A histidine sits at the end of a largely hydrophobic strand in our target, a CARDB domain-containing protein from Paenibacillus, offering both a ring to lean on and partners for hydrogen bonds. The binder is a nanobody, numbered sequentially along its chain, as is the target. All structures and outcomes here are computed, and none is measured.

Target: MSIFRLDAVEYGRIDARYIQSVDLTITNTGGEAFDVLIHGYYPHGVYYVGLVHAAAGATVTVPDITNQNLTFSLLLVTNINYTYSTQITVHAKNQGQLVAVFSNSDFYAIE

Starting nanobody: DVQLVESGGGLVQPGGSLRLSCAASGFTSSIPFMGWFRQAPGKEREFIGAISWSGGVPIYAVSEWGRFTISRDNSKNTLYLQMNSLRPEDTAVYYCAAELNNGKISLNDWDYWGQGTLVTVSS

Here is the predicted structure of the unmutated complex.
């Protein structure tokens, strides 16, 4: 499996105070389908669990994962052993307004 | 319309193995995901893992330690959970679930749920 983690903290580089919700987009740029298990963590527990299937060449969007302007982490776990075909885009929103866009370079990734 | 019926639960000693089955019936279209959950007494429901209709490779919760294996027989609409090296902490009601949608799934809001099968791991 491969793992991607994005962390947002108050006053951090990714500042959770301005992130009410996120839209998470997964693009499979490879020839092999995979699934992504999505966890949203607060410091004291899981607040979101989701599951998506990304067919070869597909783009799948999970809208409105609510973070409530609190410190959070997004953890994405795949059932493939490599990271190069998993393109991630996160649109961070506050009160419906786009405030930031994050991509693969904002995630800590492990094969 | 879809009914999920779990079977195979029971009493097993620590270190033992158990295979759960989930027979799906009453649906007329493909199911994007089938999965296993468990709920121990006094605890929140926990996701174990799932398998997609078009994939052959299961996905597991990160906390899973490779003791559990999910498989699916699409011709029979049956999902399996093979559990090995069982521990007392695995004592729970095990639920089969099915989800017809992709990309908007909260694991707590899957479309169909079985009634559960009790697994007890005790000396």
């Amino acid at each position: 499996m491969s793992i991607f983690r994005l962390d947002a903290v108050e006053y951090g580089r990714i500042d959770a105070r301005y992130i009410q919700s996120v839209d998470l987009t997964i693009t499979n740029t490879g020839g092999e389908a995979f699934d992504v298990l999505i966890h949203g963590y607060y410091p004291h527990g899981v607040y979101y669990v989701g599951l998506v299937h990304a067919a070869a060449g597909a783009t799948v969007t999970v809208p409105d994962i609510t973070n409530q302007n609190l410190t959070f982490s997004l953890l994405l776990v795949t059932n493939i052993n490599y990271t190069y075909s998993t393109q991630i885009t996160v649109h961070a929103k506050n009160q419906g307004q786009l405030v930031a866009v994050f991509s693969n370079s904002d995630f800590y990734a492990i094969e | 319309d879809v009914q999920l019926v779990e079977s195979g639960g029971g009493l097993v000693q620590p270190g033992g193995s158990l295979r759960l089955s989930c027979a799906a019936s009453g649906f007329t279209s493909s199911i994007p995901f089938m999965g296993w959950f468990r709920q121990a007494p006094g605890k929140e429901r926990e996701f174990i893992g799932a398998i997609s209709w078009s994939g052959g490779v299961p996905i597991y919760a990160v906390s899973e330690w490779g003791r559990f294996t999910i498989s699916r027989d699409n011709s029979k609409n049956t999902l399996y959970l093979q559990m090995n090296s069982l521990r007392p902490e695995d004592t729970a009601v095990y639920y089969c679930a099915a989800e017809l949608n992709n990309g908007k799934i909260s694991l707590n809001d899957w479309d169909y749920w079985g009634q559960g099968t009790l697994v007890t791991v005790s000396s």

That histidine is H53. At the start, the binder's F33, S52, S54 and N102 gather around it, I59 in CDR2 covers a patch around target L37, and CDR3 runs along the target strand from Y48 to H53. Each step changes the running best, which for now is this starting nanobody.

What happens with S52N, in CDR2?

Prediction: A large loss. The binder's serine rests against target H53, whereas the asparagine variant cannot be placed reliably on the target. The contacts do not explain why so modest a change costs so much in this sequence.

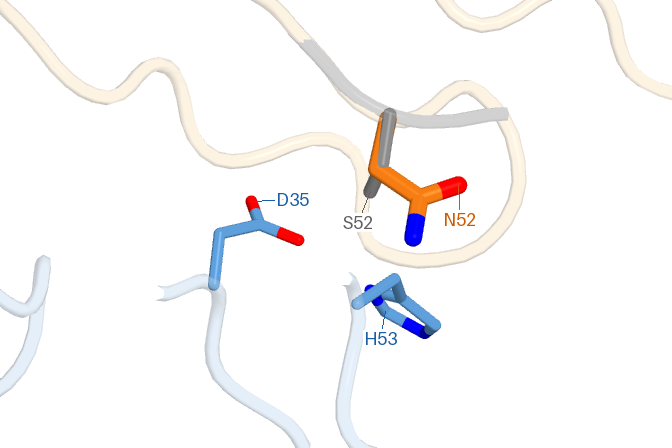
S52N laid onto the earlier pose near target D35 and H53, with the old side chain gray, the new one orange and target residues blue. In every panel, a dashed line is a polar contact in that particular model; the description keeps to bonds found in a majority of the models.

How does F33K fare, in CDR1?

Prediction: It ranks far worse than the start. The phenylalanine lies across target D35, L51, V52 and H53, and with lysine no dependable binding mode emerges. A positive charge might seem a match for D35, but a flexible, charged chain probably cannot replace a broad ring over the nonpolar part of this surface.

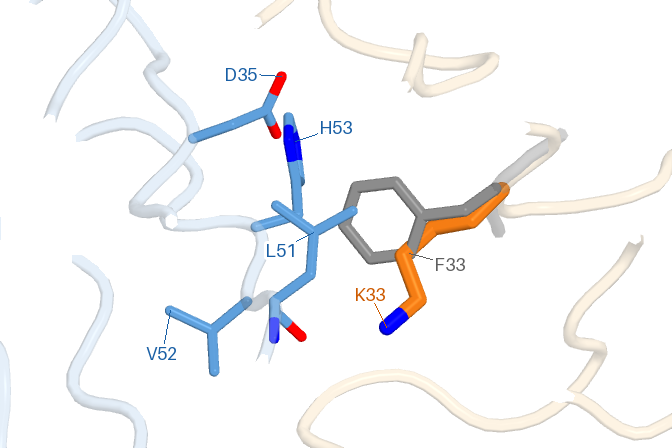
F33K laid onto the earlier pose, with target D35, L51, V52 and H53.

And P58T, back in CDR2?

Prediction: Predicted affinity is much lower. The proline only grazes target N79, yet the variant's placement becomes uncertain. Since proline restricts the backbone, it may serve to position its neighbours, V57 and I59, which both engage the target.

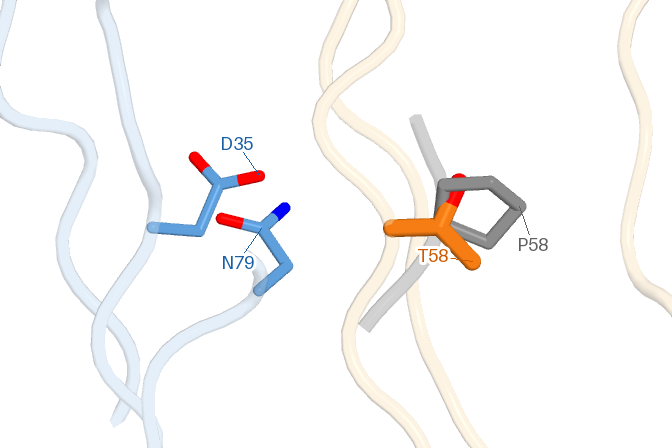
P58T on the earlier pose, beside target D35 and N79.

What does an aromatic ring do in S52Y?

Prediction: The variant scores far below the start. Serine's contact with target H53 gives way to a complex too uncertain to interpret. Tyrosine may simply be too bulky for the space beside the histidine.

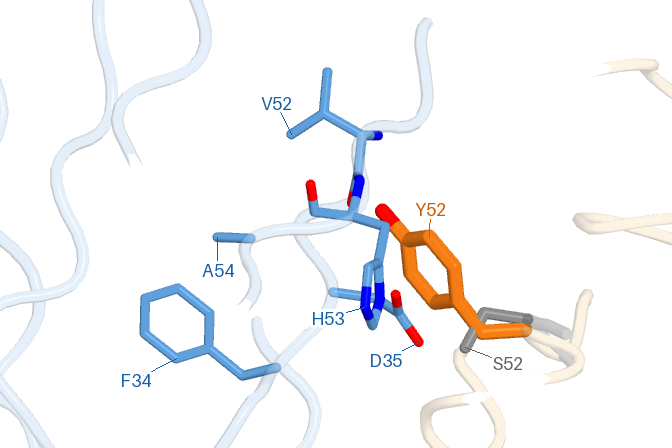
S52Y on the earlier pose, among target F34, D35, V52, H53 and A54.

What follows from N102Y/I105S, a pair in CDR3?

Prediction: A gain. Binder N102 lies against target H53 and hydrogen-bonds to its backbone; Y102 keeps the packing and makes the bond from main chain to main chain. At 105, the backbone hydrogen bond to target Y48 goes, and serine only brushes Y48, G50 and L51. The loop may sit better along the strand, though neither change can be credited alone. Both enter the running best.

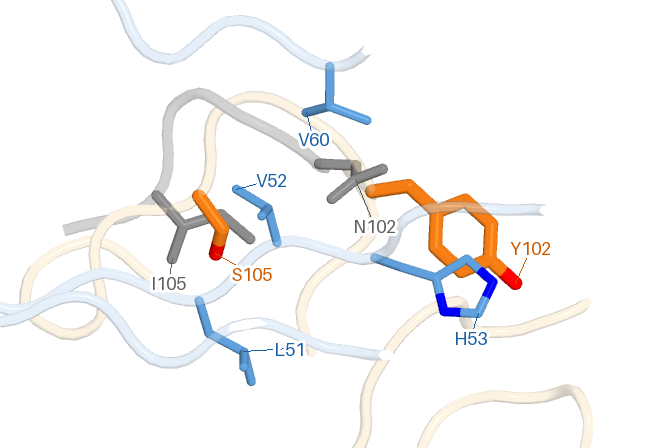
N102Y/I105S with target L51, V52, H53 and V60.

From there, where does F33A/K104Y/S105T lead?

Prediction: Predicted affinity decreases sharply. Alanine holds none of the ring's contacts with target D35, L51, V52 and H53, and binder Y102 loses its backbone bond to H53. Position 104 trades a faint touch on target T61 and P63 for one on L51 and V52, while 105 stays marginal. Removing the ring is the likeliest cause, although this step does not isolate it.

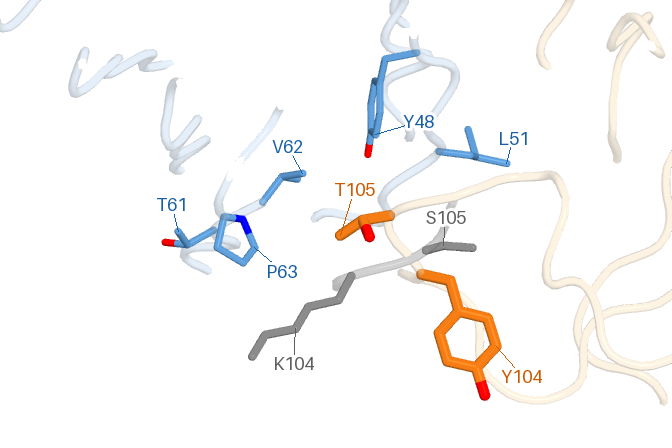
K104Y and S105T with target Y48, L51, T61, V62 and P63.

What about S52N/G103V/L107I, spread over CDR2 and CDR3?

Prediction: It ranks better and becomes the running best. Binder S52, by now only skimming target D35 and H53, gives way to an asparagine that rests on H53 and hydrogen-bonds to it. Valine at 103 covers target V52 and V60, where glycine hardly reaches V52. I107 keeps the backbone bond to target V49 and the packing on V49 and L51, though not on G50.

Elsewhere, binder K104 gains a backbone bond with target L51 and binder W65 meets target M1, while I59 lets go of L51. Recall that S52N alone is a large predicted loss in the starting design. Its effect seems to depend on its surroundings, perhaps on how CDR3 sits.

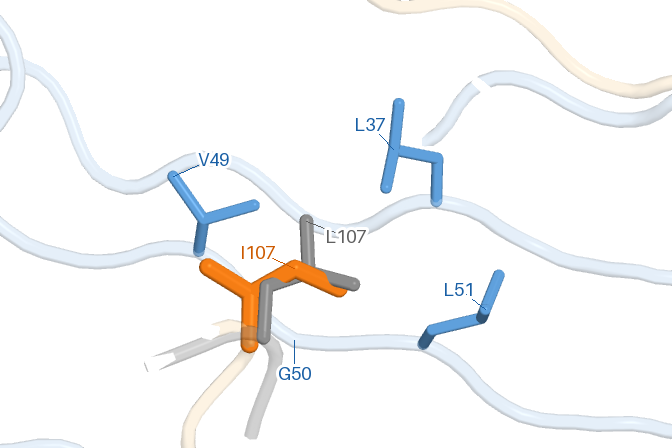
L107I with target L37, V49, G50 and L51.

How does I59F/Y102N/V103G compare?

Prediction: It scores far below the running best. Beforehand, I59 fits against target D35, V36, L37 and T78, Y102 against H53, and V103 against V52 and V60. Afterwards there is no trustworthy pose, so the contacts cannot divide the blame.

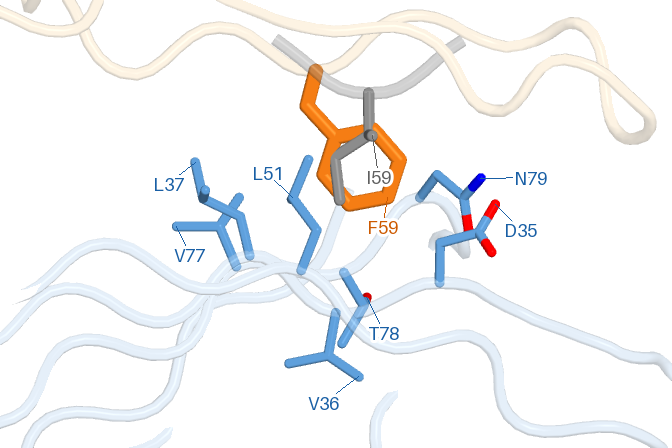
I59F with target D35, V36, L37, L51, V77, T78 and N79.

And I59F/V103G, with Y102 left in place?

Prediction: Again a large loss, with no settled pose, so the change at 102 is not needed for the drop. Phenylalanine may crowd the patch around target L37, glycine may loosen CDR3 as it gives up target V52 and V60, or both may matter.

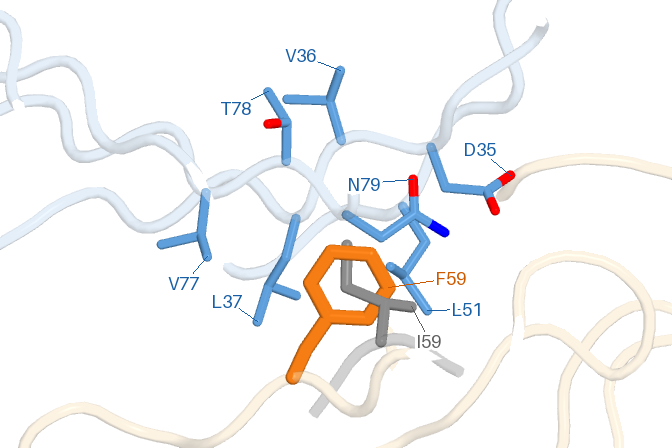
I59F against target D35 to L37, L51 and V77 to N79.

What comes of F33R/I59F/K104F, which involves all three CDRs?

Prediction: It ranks much worse. Arginine puts a charge where F33 covers target L51 and V52, and rings replace both I59, over target L37, and K104, against L51. The new contacts cannot be read with confidence. The result echoes earlier steps involving 33 and 59, and tells us little about 104.

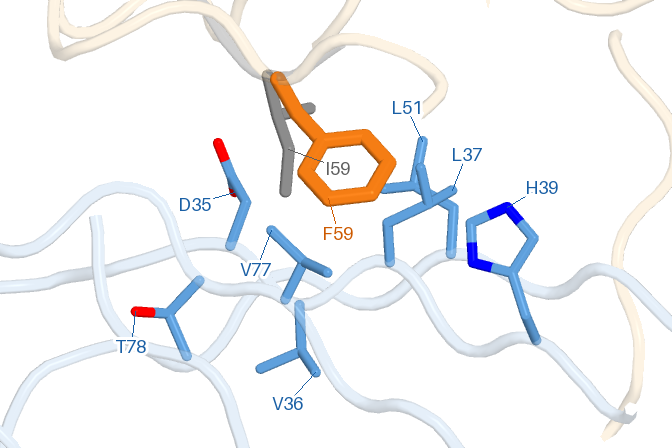
I59F laid onto the earlier pose, near target D35, V36, L37, H39 and T78.

What would you expect of P58L/Y102F/K104T?

Prediction: Predicted affinity is far lower. In the running best, P58 lightly touches target N79, while Y102 and K104 pair with the backbone of target H53 and L51. The variant finds no convincing position. Main-chain bonds can in principle survive a new side chain, so suspicion falls on losing the proline, as in P58T, but that remains an inference.

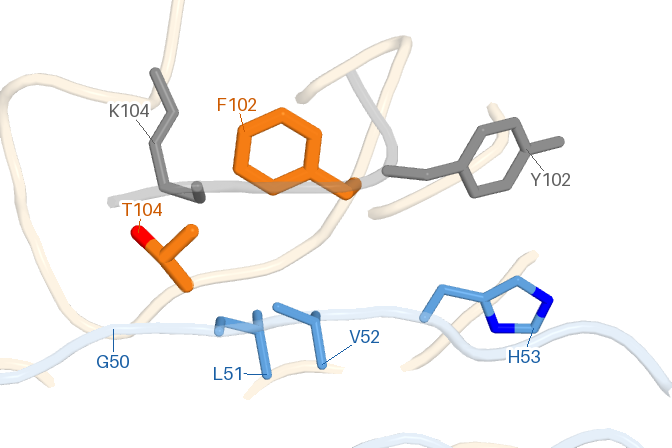
Y102F and K104T on the earlier pose, along target G50, L51, V52 and H53.

Where does V57N/S106L land?

Prediction: It ranks about the same, and the running best stays. N57 keeps the backbone bond to target N79 and exchanges valine's packing for a hydrogen bond to that residue's main chain, plausibly an even trade. Position 106 scarcely reaches target V49 as either serine or leucine.

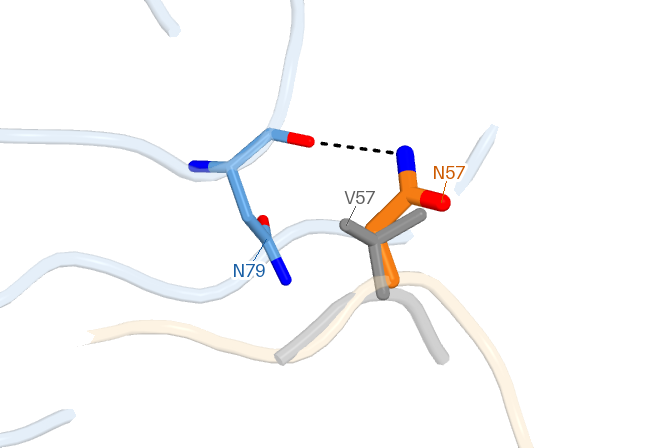
V57N beside target N79.

What does K104V do by itself?

Prediction: Predicted affinity increases, and the change is carried forward. Valine, like lysine, lies against target L51 and pairs with its backbone, while binder I107 loses its packing on L51. The contacts therefore do not explain the gain. One possibility is that valine, which is β-branched and favors an extended backbone, steadies CDR3 in the shape that strand pairing requires.

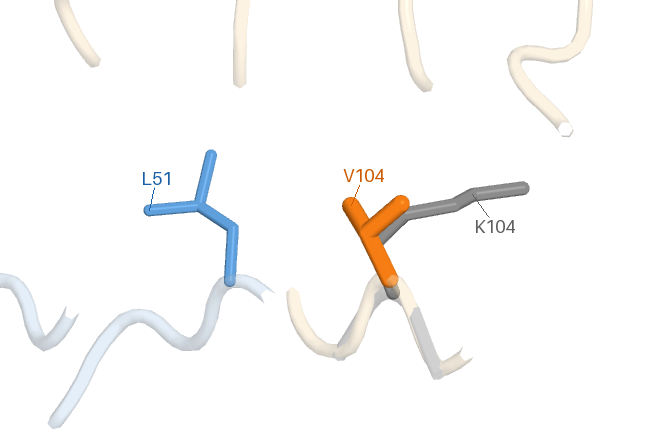
K104V beside target L51.

How about F33L/V57I, where both positions stay hydrophobic?

Prediction: A large loss. Leucine reaches only target L51, giving up the ring's contacts with D35, V52 and H53. I57 keeps the backbone bond to target N79 but no longer packs there, though I59 now does. Binder V104 and W110 also slip off L51. This suggests that position 33 needs breadth as well as hydrophobicity, although V57I may contribute.

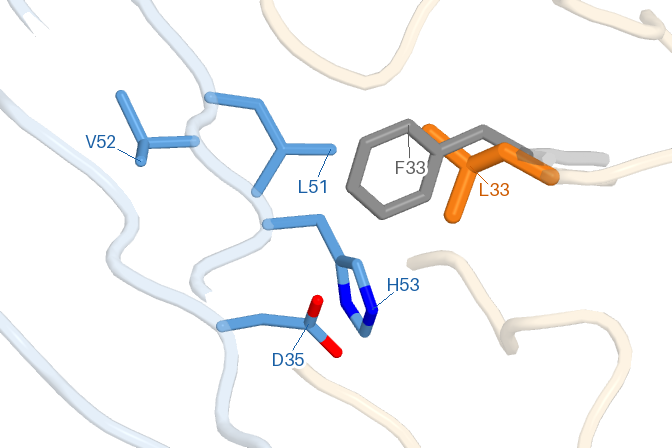
F33L with target D35, L51, V52 and H53.

What is the effect of I59W/V104M?

Prediction: The pair scores well below the running best. I59 on the target's L37 patch and V104 on L51 both give way to larger side chains, and no reliable complex results. Tryptophan may overfill the patch, and methionine lacks valine's branching, but we cannot separate the two effects.

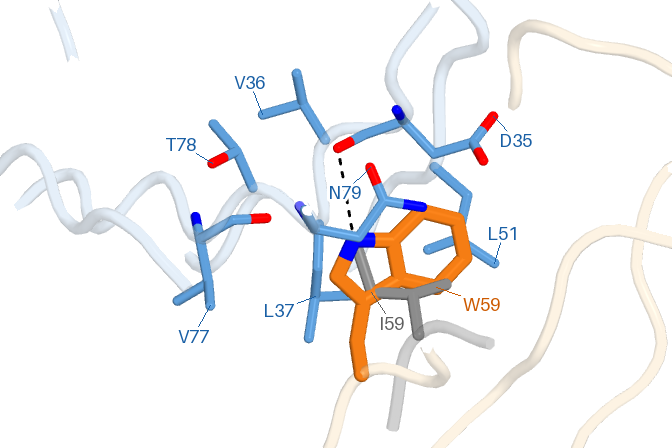
I59W among target D35, V36, L37, L51, V77, T78 and N79.

What do two asparagines bring in Y102N/S106N?

Prediction: Predicted affinity is higher, and both changes join the running best. N102 preserves tyrosine's backbone pairing and packing with target H53, so these need no aromatic ring. N106, like serine, only skims target V49. Binder I59 picks up target N79 and I107 regains L51, hinting at a small resettling of the interface that neither change can claim alone.

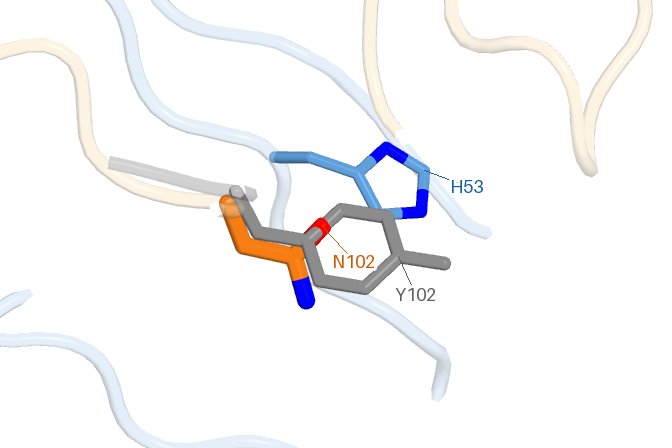
Y102N beside target H53.

How does the design respond to S105D/W110Y?

Prediction: It ranks far worse. In the running best, the backbone of S105 hydrogen-bonds to target Y48 and W110 leans on L51; the variant has no well-defined placement. Aspartate may bring a charge too close to a mostly nonpolar strand, and tyrosine may cover L51 less well than tryptophan.

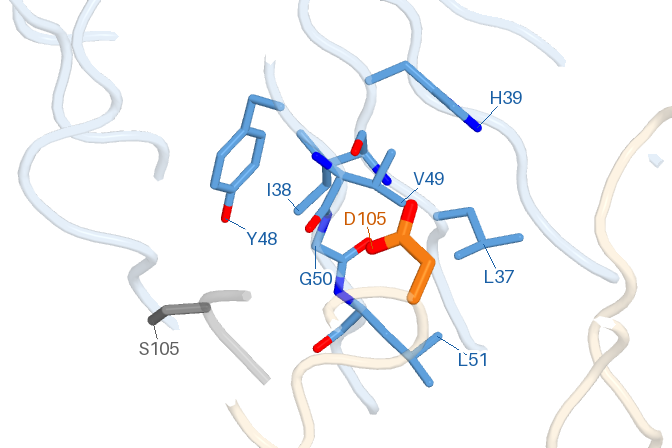
S105D on the earlier pose, near target L37, H39 and Y48 to L51.

What happens with F33N/I107V?

Prediction: Predicted affinity decreases steeply, and the pose is unresolved. A small polar amide replaces the ring spanning target D35, L51, V52 and H53, while valine shortens the side chain on V49 and L51. Given the other variants at 33, the missing ring is the stronger suspect.

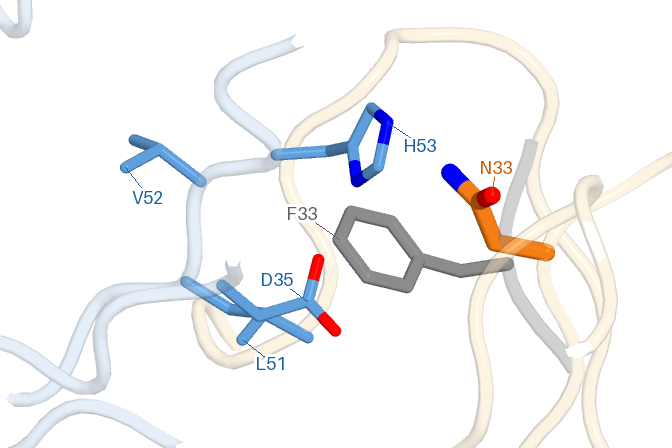
F33N laid onto the earlier pose, with target D35, L51, V52 and H53.

And what of N52H/V104F/I107Y, with a ring at each position?

Prediction: A large loss. H52 still touches target H53 but lacks asparagine's hydrogen bond. F104 keeps its backbone bond to target L51 without the packing. Y107 rests on target V49 but loses both the backbone bond there and the contact with L51. Binder I59 gains L51, evidently without compensating. The rings probably disturb the close fit along the strand, in shares we cannot assign.

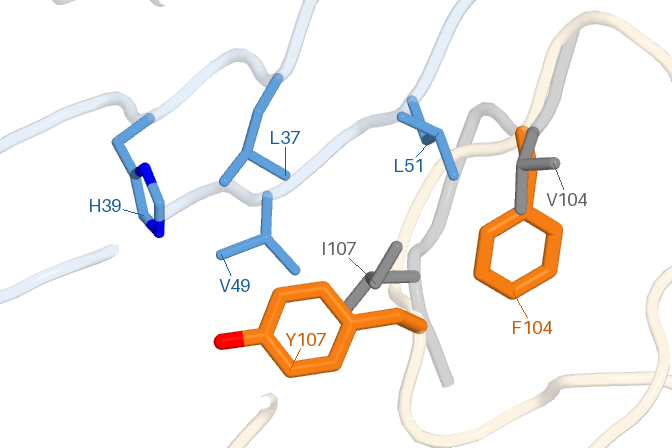
I107Y and V104F with target L37, H39, V49 and L51.

The best design overall is thus the one reached with Y102N/S106N. It ranks far better than the start, and its interface is modelled with confidence. It carries S52N/G103V/K104V/I105S/S106N/L107I, with position 102 back at asparagine.

Final nanobody: DVQLVESGGGLVQPGGSLRLSCAASGFTSSIPFMGWFRQAPGKEREFIGAINWSGGVPIYAVSEWGRFTISRDNSKNTLYLQMNSLRPEDTAVYYCAAELNNVVSNINDWDYWGQGTLVTVSS

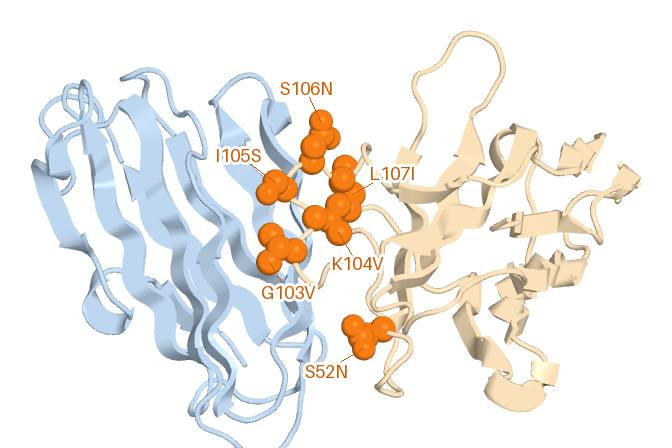
The whole final complex, with the target pale blue, the binder pale orange and side chains that differ from the start as orange spheres.

So what does this target want from a binder? The predictions favor a CDR3 that lies along the target strand, pairing the backbones of binder 102, 104 and 107 with target H53, L51 and V49, while the backbone of S105 bonds to target Y48. Compact, β-branched hydrophobic residues suit 103, 104 and 107, though only valine at 104 is tested alone. Around that strand, the favored binder has phenylalanine at 33 spanning target D35 and L51 to H53, isoleucine at 59 and framework F47 on target L37, and W110 on L51. It keeps proline at 58, probably for loop shape, and bonds to target H53 through asparagine at 52, a choice favored only alongside the altered CDR3.

The predictions argue against replacing F33 or P58. Every variant with an aromatic ring at 52, 59, 104 or 107 also ranks far worse, as does the one with aspartate at 105, although most of these carry other changes too. What they favor is a close fit that preserves the backbone pairing and keeps target L51 and H53 covered.